The target is a DUF2824 family protein from Lahexavirus. Its site spans a sheet bearing aromatic and charged side chains, together with neighboring helices and acidic loops. The binder is a 94-residue minibinder, and every edit is made on its chain. All structures and binding outcomes here come from computation, and none has been measured.

Target sequence: MYTFRKTTLSELKGDIDLEEVVTPLLTDDVNLEEVLTELERIPLISVTLGSGEALGFFLYEPVGSSVETHAFIPVCNRNRSMAILRAFRRYLTEGCGFERIYTTVTGDFSYIVRALRMIGFKQFFREDGIVSKNGTLYDLYHLEYIKE

Starting binder, the first working design: MEEFEIGEDYRVELEFRDDPDDIRLRVRVFDRDSEEPLEDMTVRGRPARRLYRRLANLFRTYDEEGDIDAERVIEIAIRRARRALRGLDFLFEV

This is the structural model for those sequences.
Amino acid sequence: MYTFRKTTLSELKGDIDLEEVVTPLLTDDVNLEEVLTELERIPLISVTLGSGEALGFFLYEPVGSSVETHAFIPVCNRNRSMAILRAFRRYLTEGCGFERIYTTVTGDFSYIVRALRMIGFKQFFREDGIVSKNGTLYDLYHLEYIKE
Amino acid sequence: MEEFEIGEDYRVELEFRDDPDDIRLRVRVFDRDSEEPLEDMTVRGRPARRLYRRLANLFRTYDEEGDIDAERVIEIAIRRARRALRGLDFLFEV
């Protein structure tokens, strides 16, 4: 089904249009080049279907028994987002053994907030209007999944 | 310098300097009455200005709304400061 593996940004370039995926996430005081440079320094996990091309990738920042993660799923694969997120939650908790998954989502991605809630994430905090993208202010949602 | 009490157990000190040639923010997190900080981080440049605005907003929101666990607020603050030290504070807002 869905397979997750550690990867690098350089390996992803052949499969994913990084500019397309990252540009909607940029805040007003950073640029694409800065973000791509820093993404090369972070552990990343790709998702594939079978042995195919990467469908998306995740930031992966463990701290103790918790992990912080953020999804980068191209528009063409967004119809699979809930299935991918459910599989990744299972991978992190059952495969990697994390007890807690933490993430944030800006308000322009409200469909991701809804998908996360449907797969068992709980919103525990919201910061109003703190993220600026192209002059528009978005709320920042904080969500967590606690393994039972 | 600004000081924030976060719940009963934590105190945070922010020292922000917005000198055009030396923008910096020192973030110190204390267990309530301790003289020695649990965390002591200095962020420089544009990430310092972003971090300052975001931490000030975080603590104000906590104070006004009050239904978030103080330990979650402190965790968010520390994660933001650590990412700002690495120039990554913007990536974790997606």

## Design 1

Q: What happens with lysine in place of Arg79 (helix 2) and aspartate in place of Glu93 (helix 3)?

A: Predicted binding is about the same, so the working design stays. Lysine keeps the salt bridge to target Glu68 but stops packing against Val63 and Tyr102. The shorter aspartate only grazes target Val131. Those packing contacts appear dispensable.

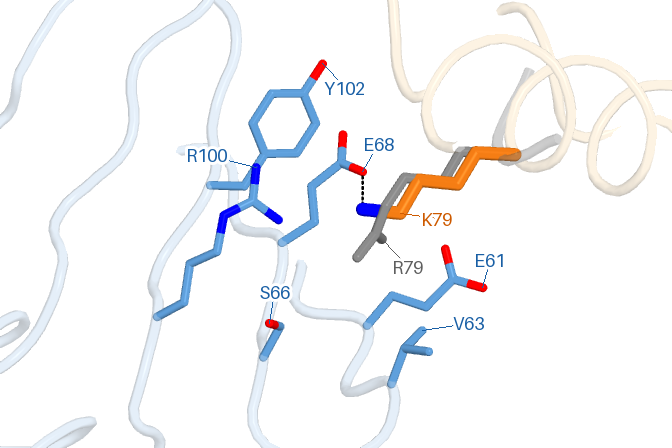
Lysine in place of Arg79 near target Glu68 and Tyr102, with the old side chain gray, the new one orange and target residues blue. Here and below, any dashes link polar atoms that lie close in one sampled model; only those that persist from model to model count as bonds in the text.

## Design 2

Q: What about lysine in place of Arg50 and tyrosine in place of Leu58, both in helix 1?

A: The pair is predicted to diminish binding sharply and is dropped. Lysine forms a salt bridge with target Asp29, and tyrosine adds target Glu127 to leucine's contact with Phe125. Binder Asn57 and Thr61 lose their packing, but the contacts do not clearly explain so large a fall.

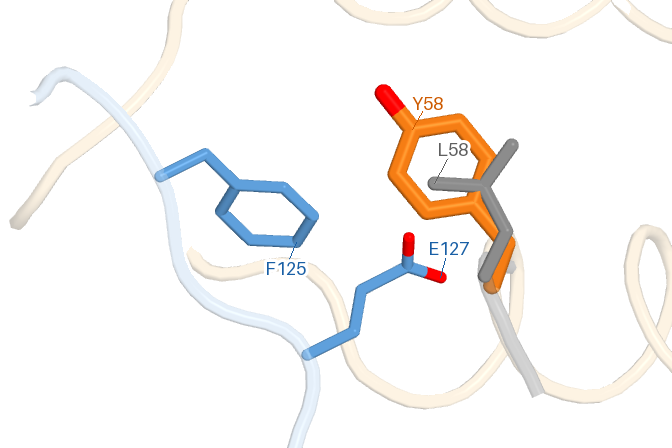
Tyrosine in place of Leu58, with target Phe125 and Glu127.

## Design 3

Q: How does the binder's tail take methionine in place of Leu91 and glycine in place of Val94?

A: Expected affinity hardly moves, and neither edit is kept. Position 91 shifts from target Val35 to Leu39. Glycine gives up valine's packing on target Leu25 and His70 but hydrogen-bonds to the Ala71 backbone, perhaps an even trade.

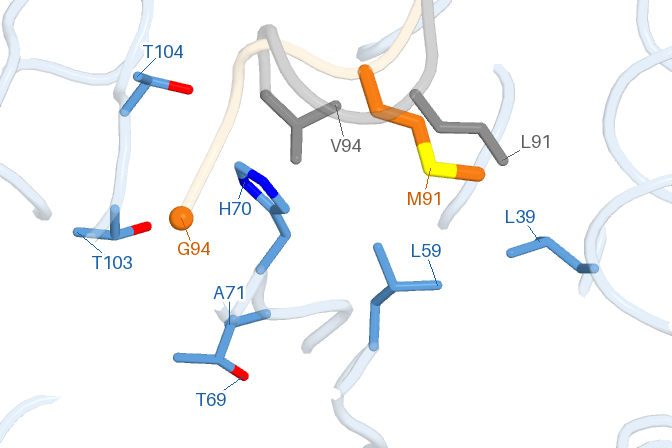
Methionine in place of Leu91 and glycine in place of Val94 near target Leu39 and Ala71, with the old binder overlaid on the new pose.

## Design 4

Q: Suppose methionine in place of Leu91 comes with proline in place of Arg80?

A: This is computed to be unfavorable and is set aside. Methionine now lies against target Leu59, while proline loses the salt bridge to target Glu127. Proline also tends to disrupt helices, making its position in helix 2 the likelier cause.

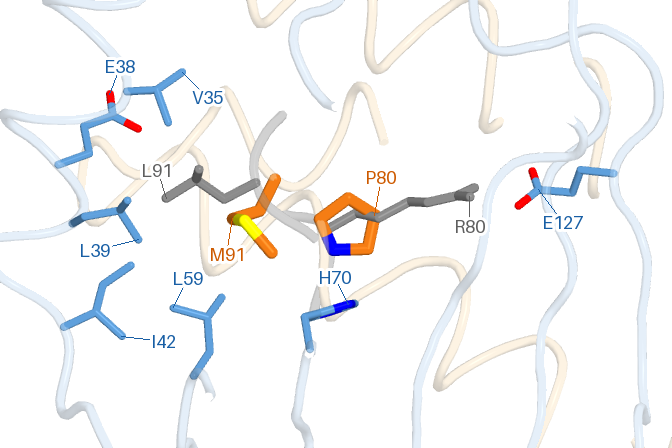
Methionine in place of Leu91 and proline in place of Arg80, with target Leu59 and Glu127.

## Design 5

Q: What follows from glutamine in place of Glu75 (helix 2) and lysine in place of Gly87 (a loop)?

A: The edits are expected to reduce affinity, so the working design stands. Neutral glutamine loses the salt bridge to target Arg100. Lysine rests against target Glu38, which glycine only brushed, but may restrict a loop that needs glycine's flexibility.

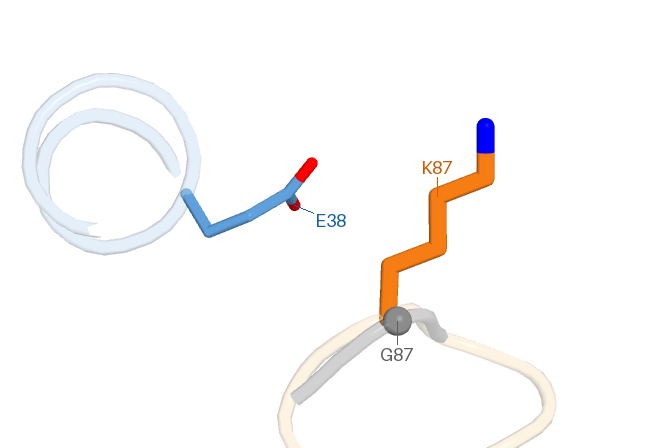
Lysine in place of Gly87 beside target Glu38.

## Design 6

Q: How does helix 2 respond to valine in place of Ile76 and glutamine in place of Arg79?

A: Predicted binding stays about level, and both are left behind. Valine trades target Phe124 and His142 for Tyr102. Glutamine loses the salt bridge to target Glu68, and binder Glu75 loses its bridge to Arg100. Neither seems essential, though a new bridge from binder Arg46 to target Glu34 may compensate.

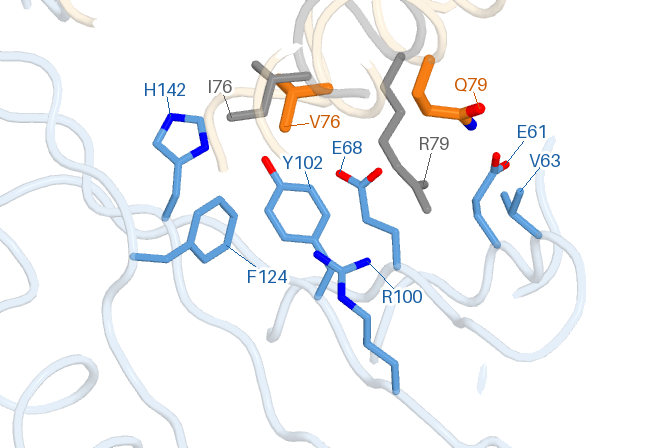
Valine in place of Ile76 and glutamine in place of Arg79, near target Glu68, Tyr102 and Phe124.

## Design 7

Q: What about phenylalanine in place of Leu58 and lysine in place of Arg72, in helix 2?

A: The computed effect is roughly neutral, and nothing is adopted. Lysine preserves arginine's packing on target Phe124 and salt bridge to Glu144. Phenylalanine touches target Phe125 and Glu127 as tyrosine did, so a ring at 58 is probably not enough to explain design 2.

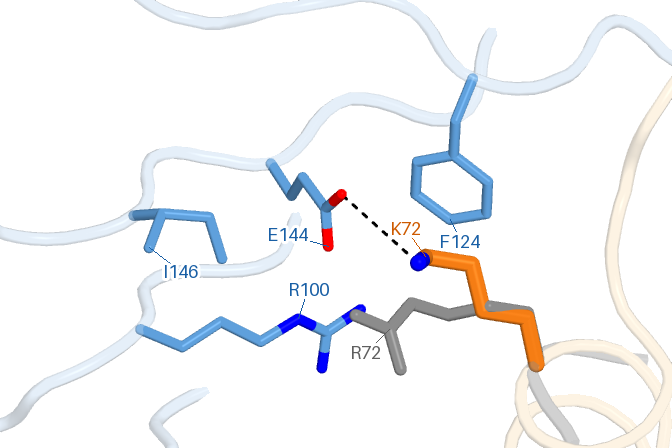
Lysine in place of Arg72, with target Phe124 and Glu144.

## Design 8

Q: What comes of leucine in place of Ile76 and lysine in place of Leu91?

A: They are predicted to diminish binding and are discarded. Leucine keeps target His142 but swaps Phe124 for Tyr102. Lysine leaves target Val35 for Val30, and its charge may suit this greasy region poorly. Binder Arg80 also switches its salt bridge from target Glu127 to Glu68.

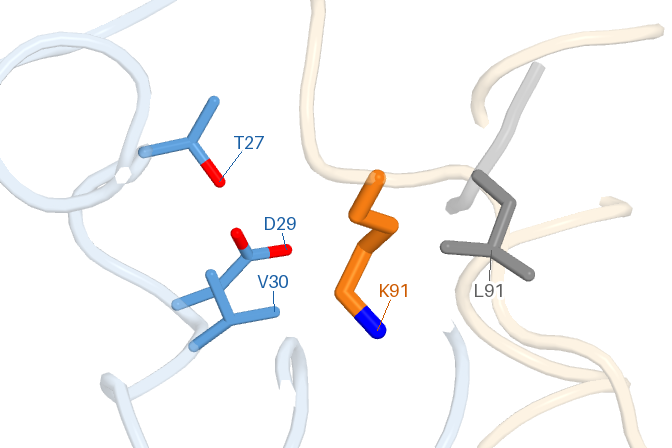
Lysine in place of Leu91 near target Asp29 and Val30, with the old binder overlaid on the new pose.

## Design 9

Q: What happens with glutamine in place of Glu65 (helix 1) and valine in place of Ile68 (the following loop)?

A: Together they are predicted to boost binding, and this becomes the working design. Glutamate sat near the like charge of target Asp128. Glutamine removes that repulsion, packs on target Phe125 and hydrogen-bonds to the Arg126 backbone, a plausible source of the gain. Valine keeps target Phe125 but releases Phe124.

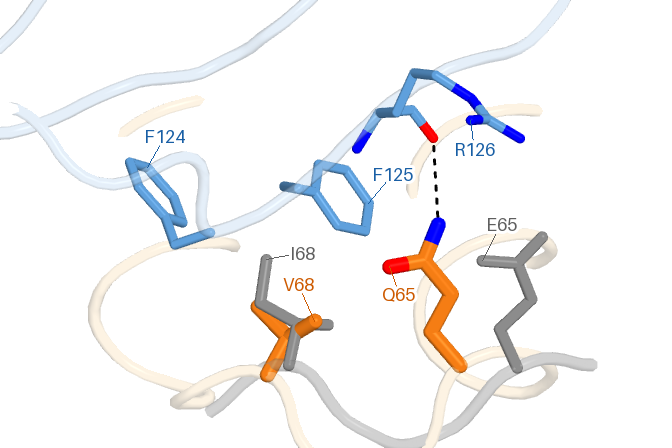
Glutamine in place of Glu65 and valine in place of Ile68, with target Phe124, Phe125 and Arg126.

## Design 10

Q: How about asparagine in place of Thr61 (helix 1) and glutamate in place of Arg86 (helix 2)?

A: The pair is expected to enhance affinity, and both edits join the working design. Threonine packed only on target Phe125; asparagine also reaches Glu127 and hydrogen-bonds to the Asp128 backbone. Glutamate retains a backbone hydrogen bond to target Arg41 but forfeits the salt bridge to target Glu61. Asparagine's additions may outweigh that loss.

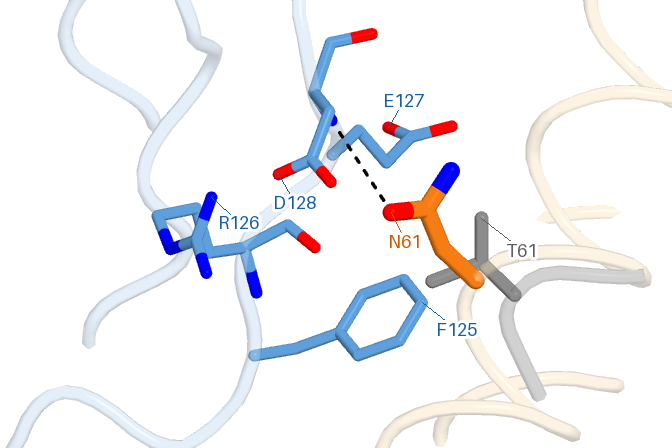
Asparagine in place of Thr61, with target Phe125, Glu127 and Asp128.

## Design 11

Q: What do tryptophan in place of Arg54 (helix 1) and tyrosine in place of Arg72 do?

A: They are computed to be strongly unfavorable and are not kept. Tryptophan still packs on target Ile130 but loses a hydrogen bond to its backbone and a salt bridge to Asp29. Tyrosine keeps target Phe124, but its link to Glu144 becomes a neutral hydrogen bond. Either missing charge could matter.

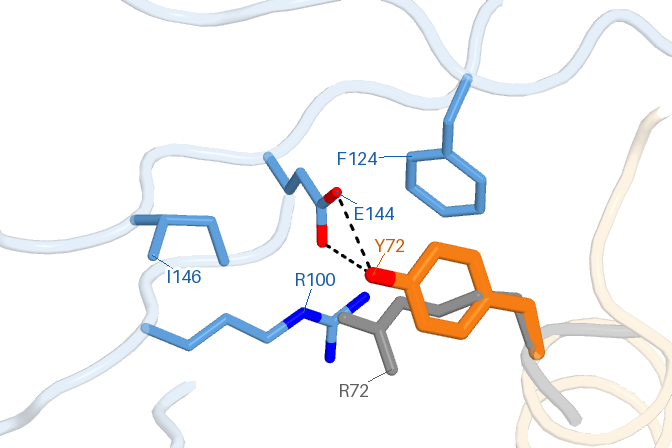
Tyrosine in place of Arg72, with target Phe124 and Glu144.

## Design 12

Q: What if there is glutamate in place of Asn61 and also in place of Arg72?

A: Expected affinity falls steeply, so the working design stays. Binder Glu61 keeps asparagine's contacts but brings a negative charge close to target Asp128. Binder Glu72 pairs with target Arg100 and abandons Glu144, suggesting that this new bridge cannot cover the losses.

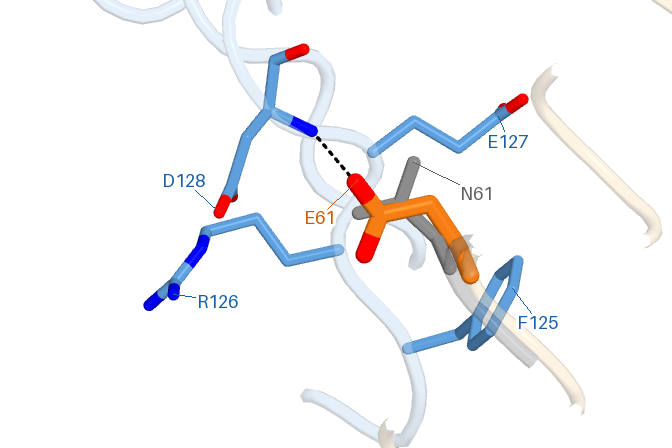
Glutamate in place of Asn61, with target Phe125, Glu127 and Asp128.

## Design 13

Q: What results from lysine in place of Arg53 (helix 1) and phenylalanine in place of Arg72?

A: These are predicted to diminish binding greatly and are dropped. Position 53 has no stable target contact before or after. Phenylalanine packs on target Tyr102 and Phe124 but cannot pair with Glu144. With designs 7, 11 and 12, this suggests that position 72 needs a positive charge.

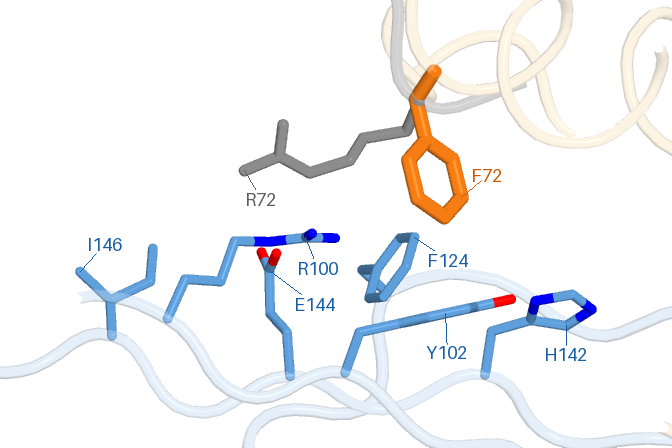
Phenylalanine in place of Arg72, with target Tyr102, Phe124 and Glu144.

## Design 14

Q: What about tyrosine in place of Asn61 and leucine in place of Arg80?

A: The combination is computed to be highly unfavorable and is set aside. Tyrosine retains only target Phe125, losing Glu127 and the Asp128 backbone bond, and may crowd binder Gln65, which loses its contacts. Leucine cannot replace arginine's salt bridge to target Glu127.

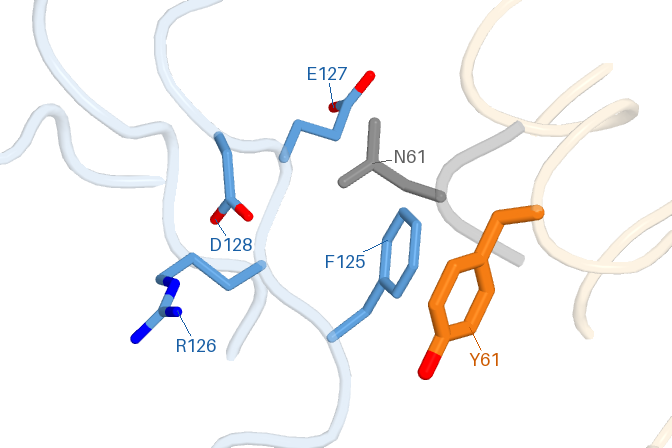
Tyrosine in place of Asn61, with target Phe125, Arg126 and Asp128.

## Design 15

Q: What follows from arginine in place of Glu71 (helix 2) and serine in place of Phe90 (helix 3)?

A: They are predicted to boost binding, giving a new working design. Serine keeps target Val30, gives up packing on Glu34 and Val35, and hydrogen-bonds to Glu38 through both side chain and backbone. Position 71 makes no lasting contact either way, though its charge reversal might help against an acidic target.

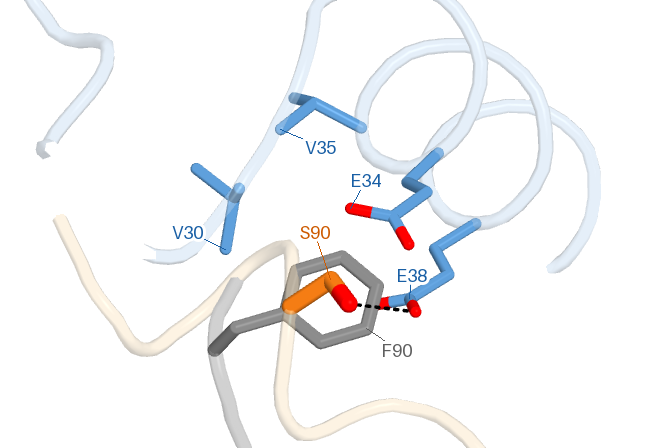
Serine in place of Phe90, with target Val30, Val35 and Glu38.

## Design 16

Q: How does helix 1 take glutamine in place of Arg54 and histidine in place of Asn61?

A: The edits are expected to reduce affinity substantially, and neither is kept. Glutamine packs on target Ile130 as arginine does. Histidine loses all of asparagine's contacts, including the bond to the target Asp128 backbone, so it is the stronger suspect.

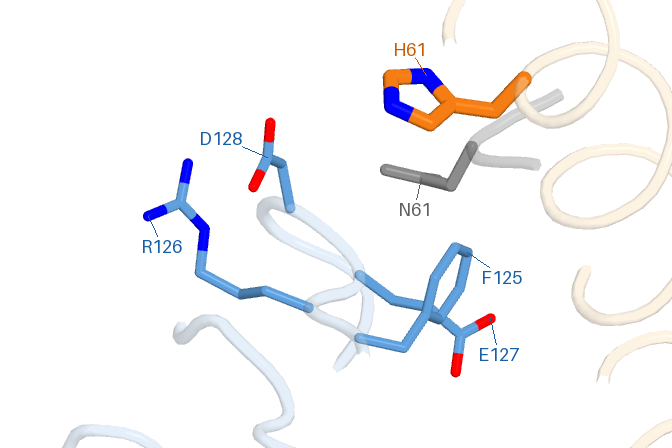
Histidine in place of Asn61, with target Phe125, Glu127 and Asp128.

## Design 17

Q: What happens with phenylalanine in place of Arg83 (helix 2) and asparagine in place of Leu91?

A: This is computed to be unfavorable, leaving the working design unchanged. Phenylalanine touches target Glu61 but loses arginine's salt bridges to it and Glu68. Leucine by now nestles against target Glu38, Leu39, Ile42 and Leu59, whereas polar asparagine merely skims Val30. Both losses may contribute.

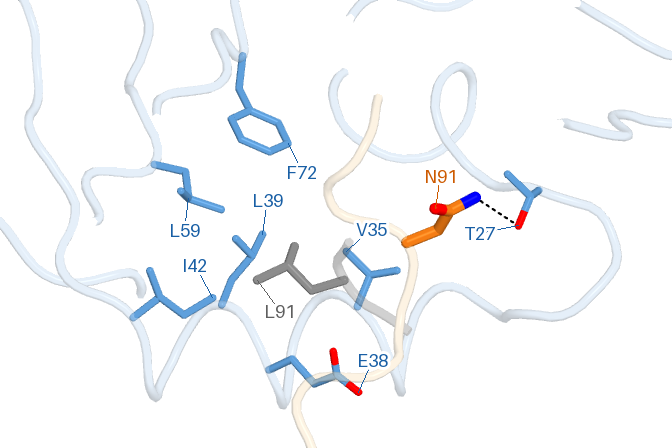
Asparagine in place of Leu91, with target Leu39, Ile42 and Leu59.

## What the target wants

Design 15 is the best overall, with a confidently modelled interface and far stronger predicted binding than the start. It carries Asn61, Gln65, Val68, Arg71, Glu86 and Ser90.

Final sequence: MEEFEIGEDYRVELEFRDDPDDIRLRVRVFDRDSEEPLEDMTVRGRPARRLYRRLANLFRNYDEQGDVDARRVIEIAIRRARRALEGLDSLFEV

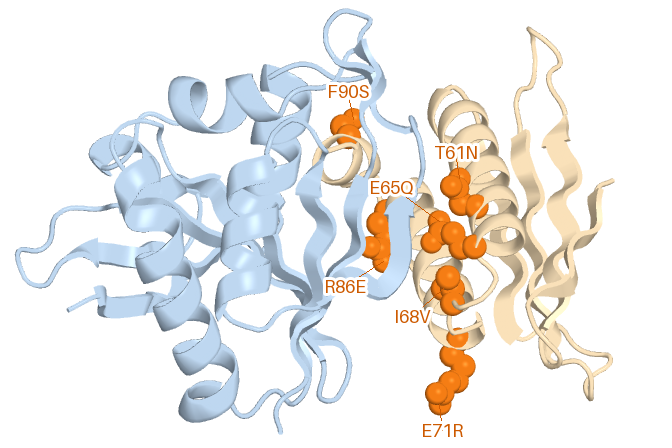
The final complex, with the target pale blue, the binder pale orange and side chains that differ from the start as orange spheres.

Because edits come in pairs, each position's role is inferred. The predictions favor neutral amides at binder positions 61 and 65, packing on target Phe125 and hydrogen-bonding to the nearby backbone. They favor a positive charge at 72 for target Glu144, and arginines at 80 and 83 for target Glu127, Glu61 and Glu68. In helix 3 they favor a small hydrogen-bonding residue at 90 for target Glu38, and a hydrophobic one at 91 for target Leu39, Ile42 and Leu59. They weigh against rings or glutamate at 61, loss of the positive charge at 72, proline at 80 and polar side chains at 91.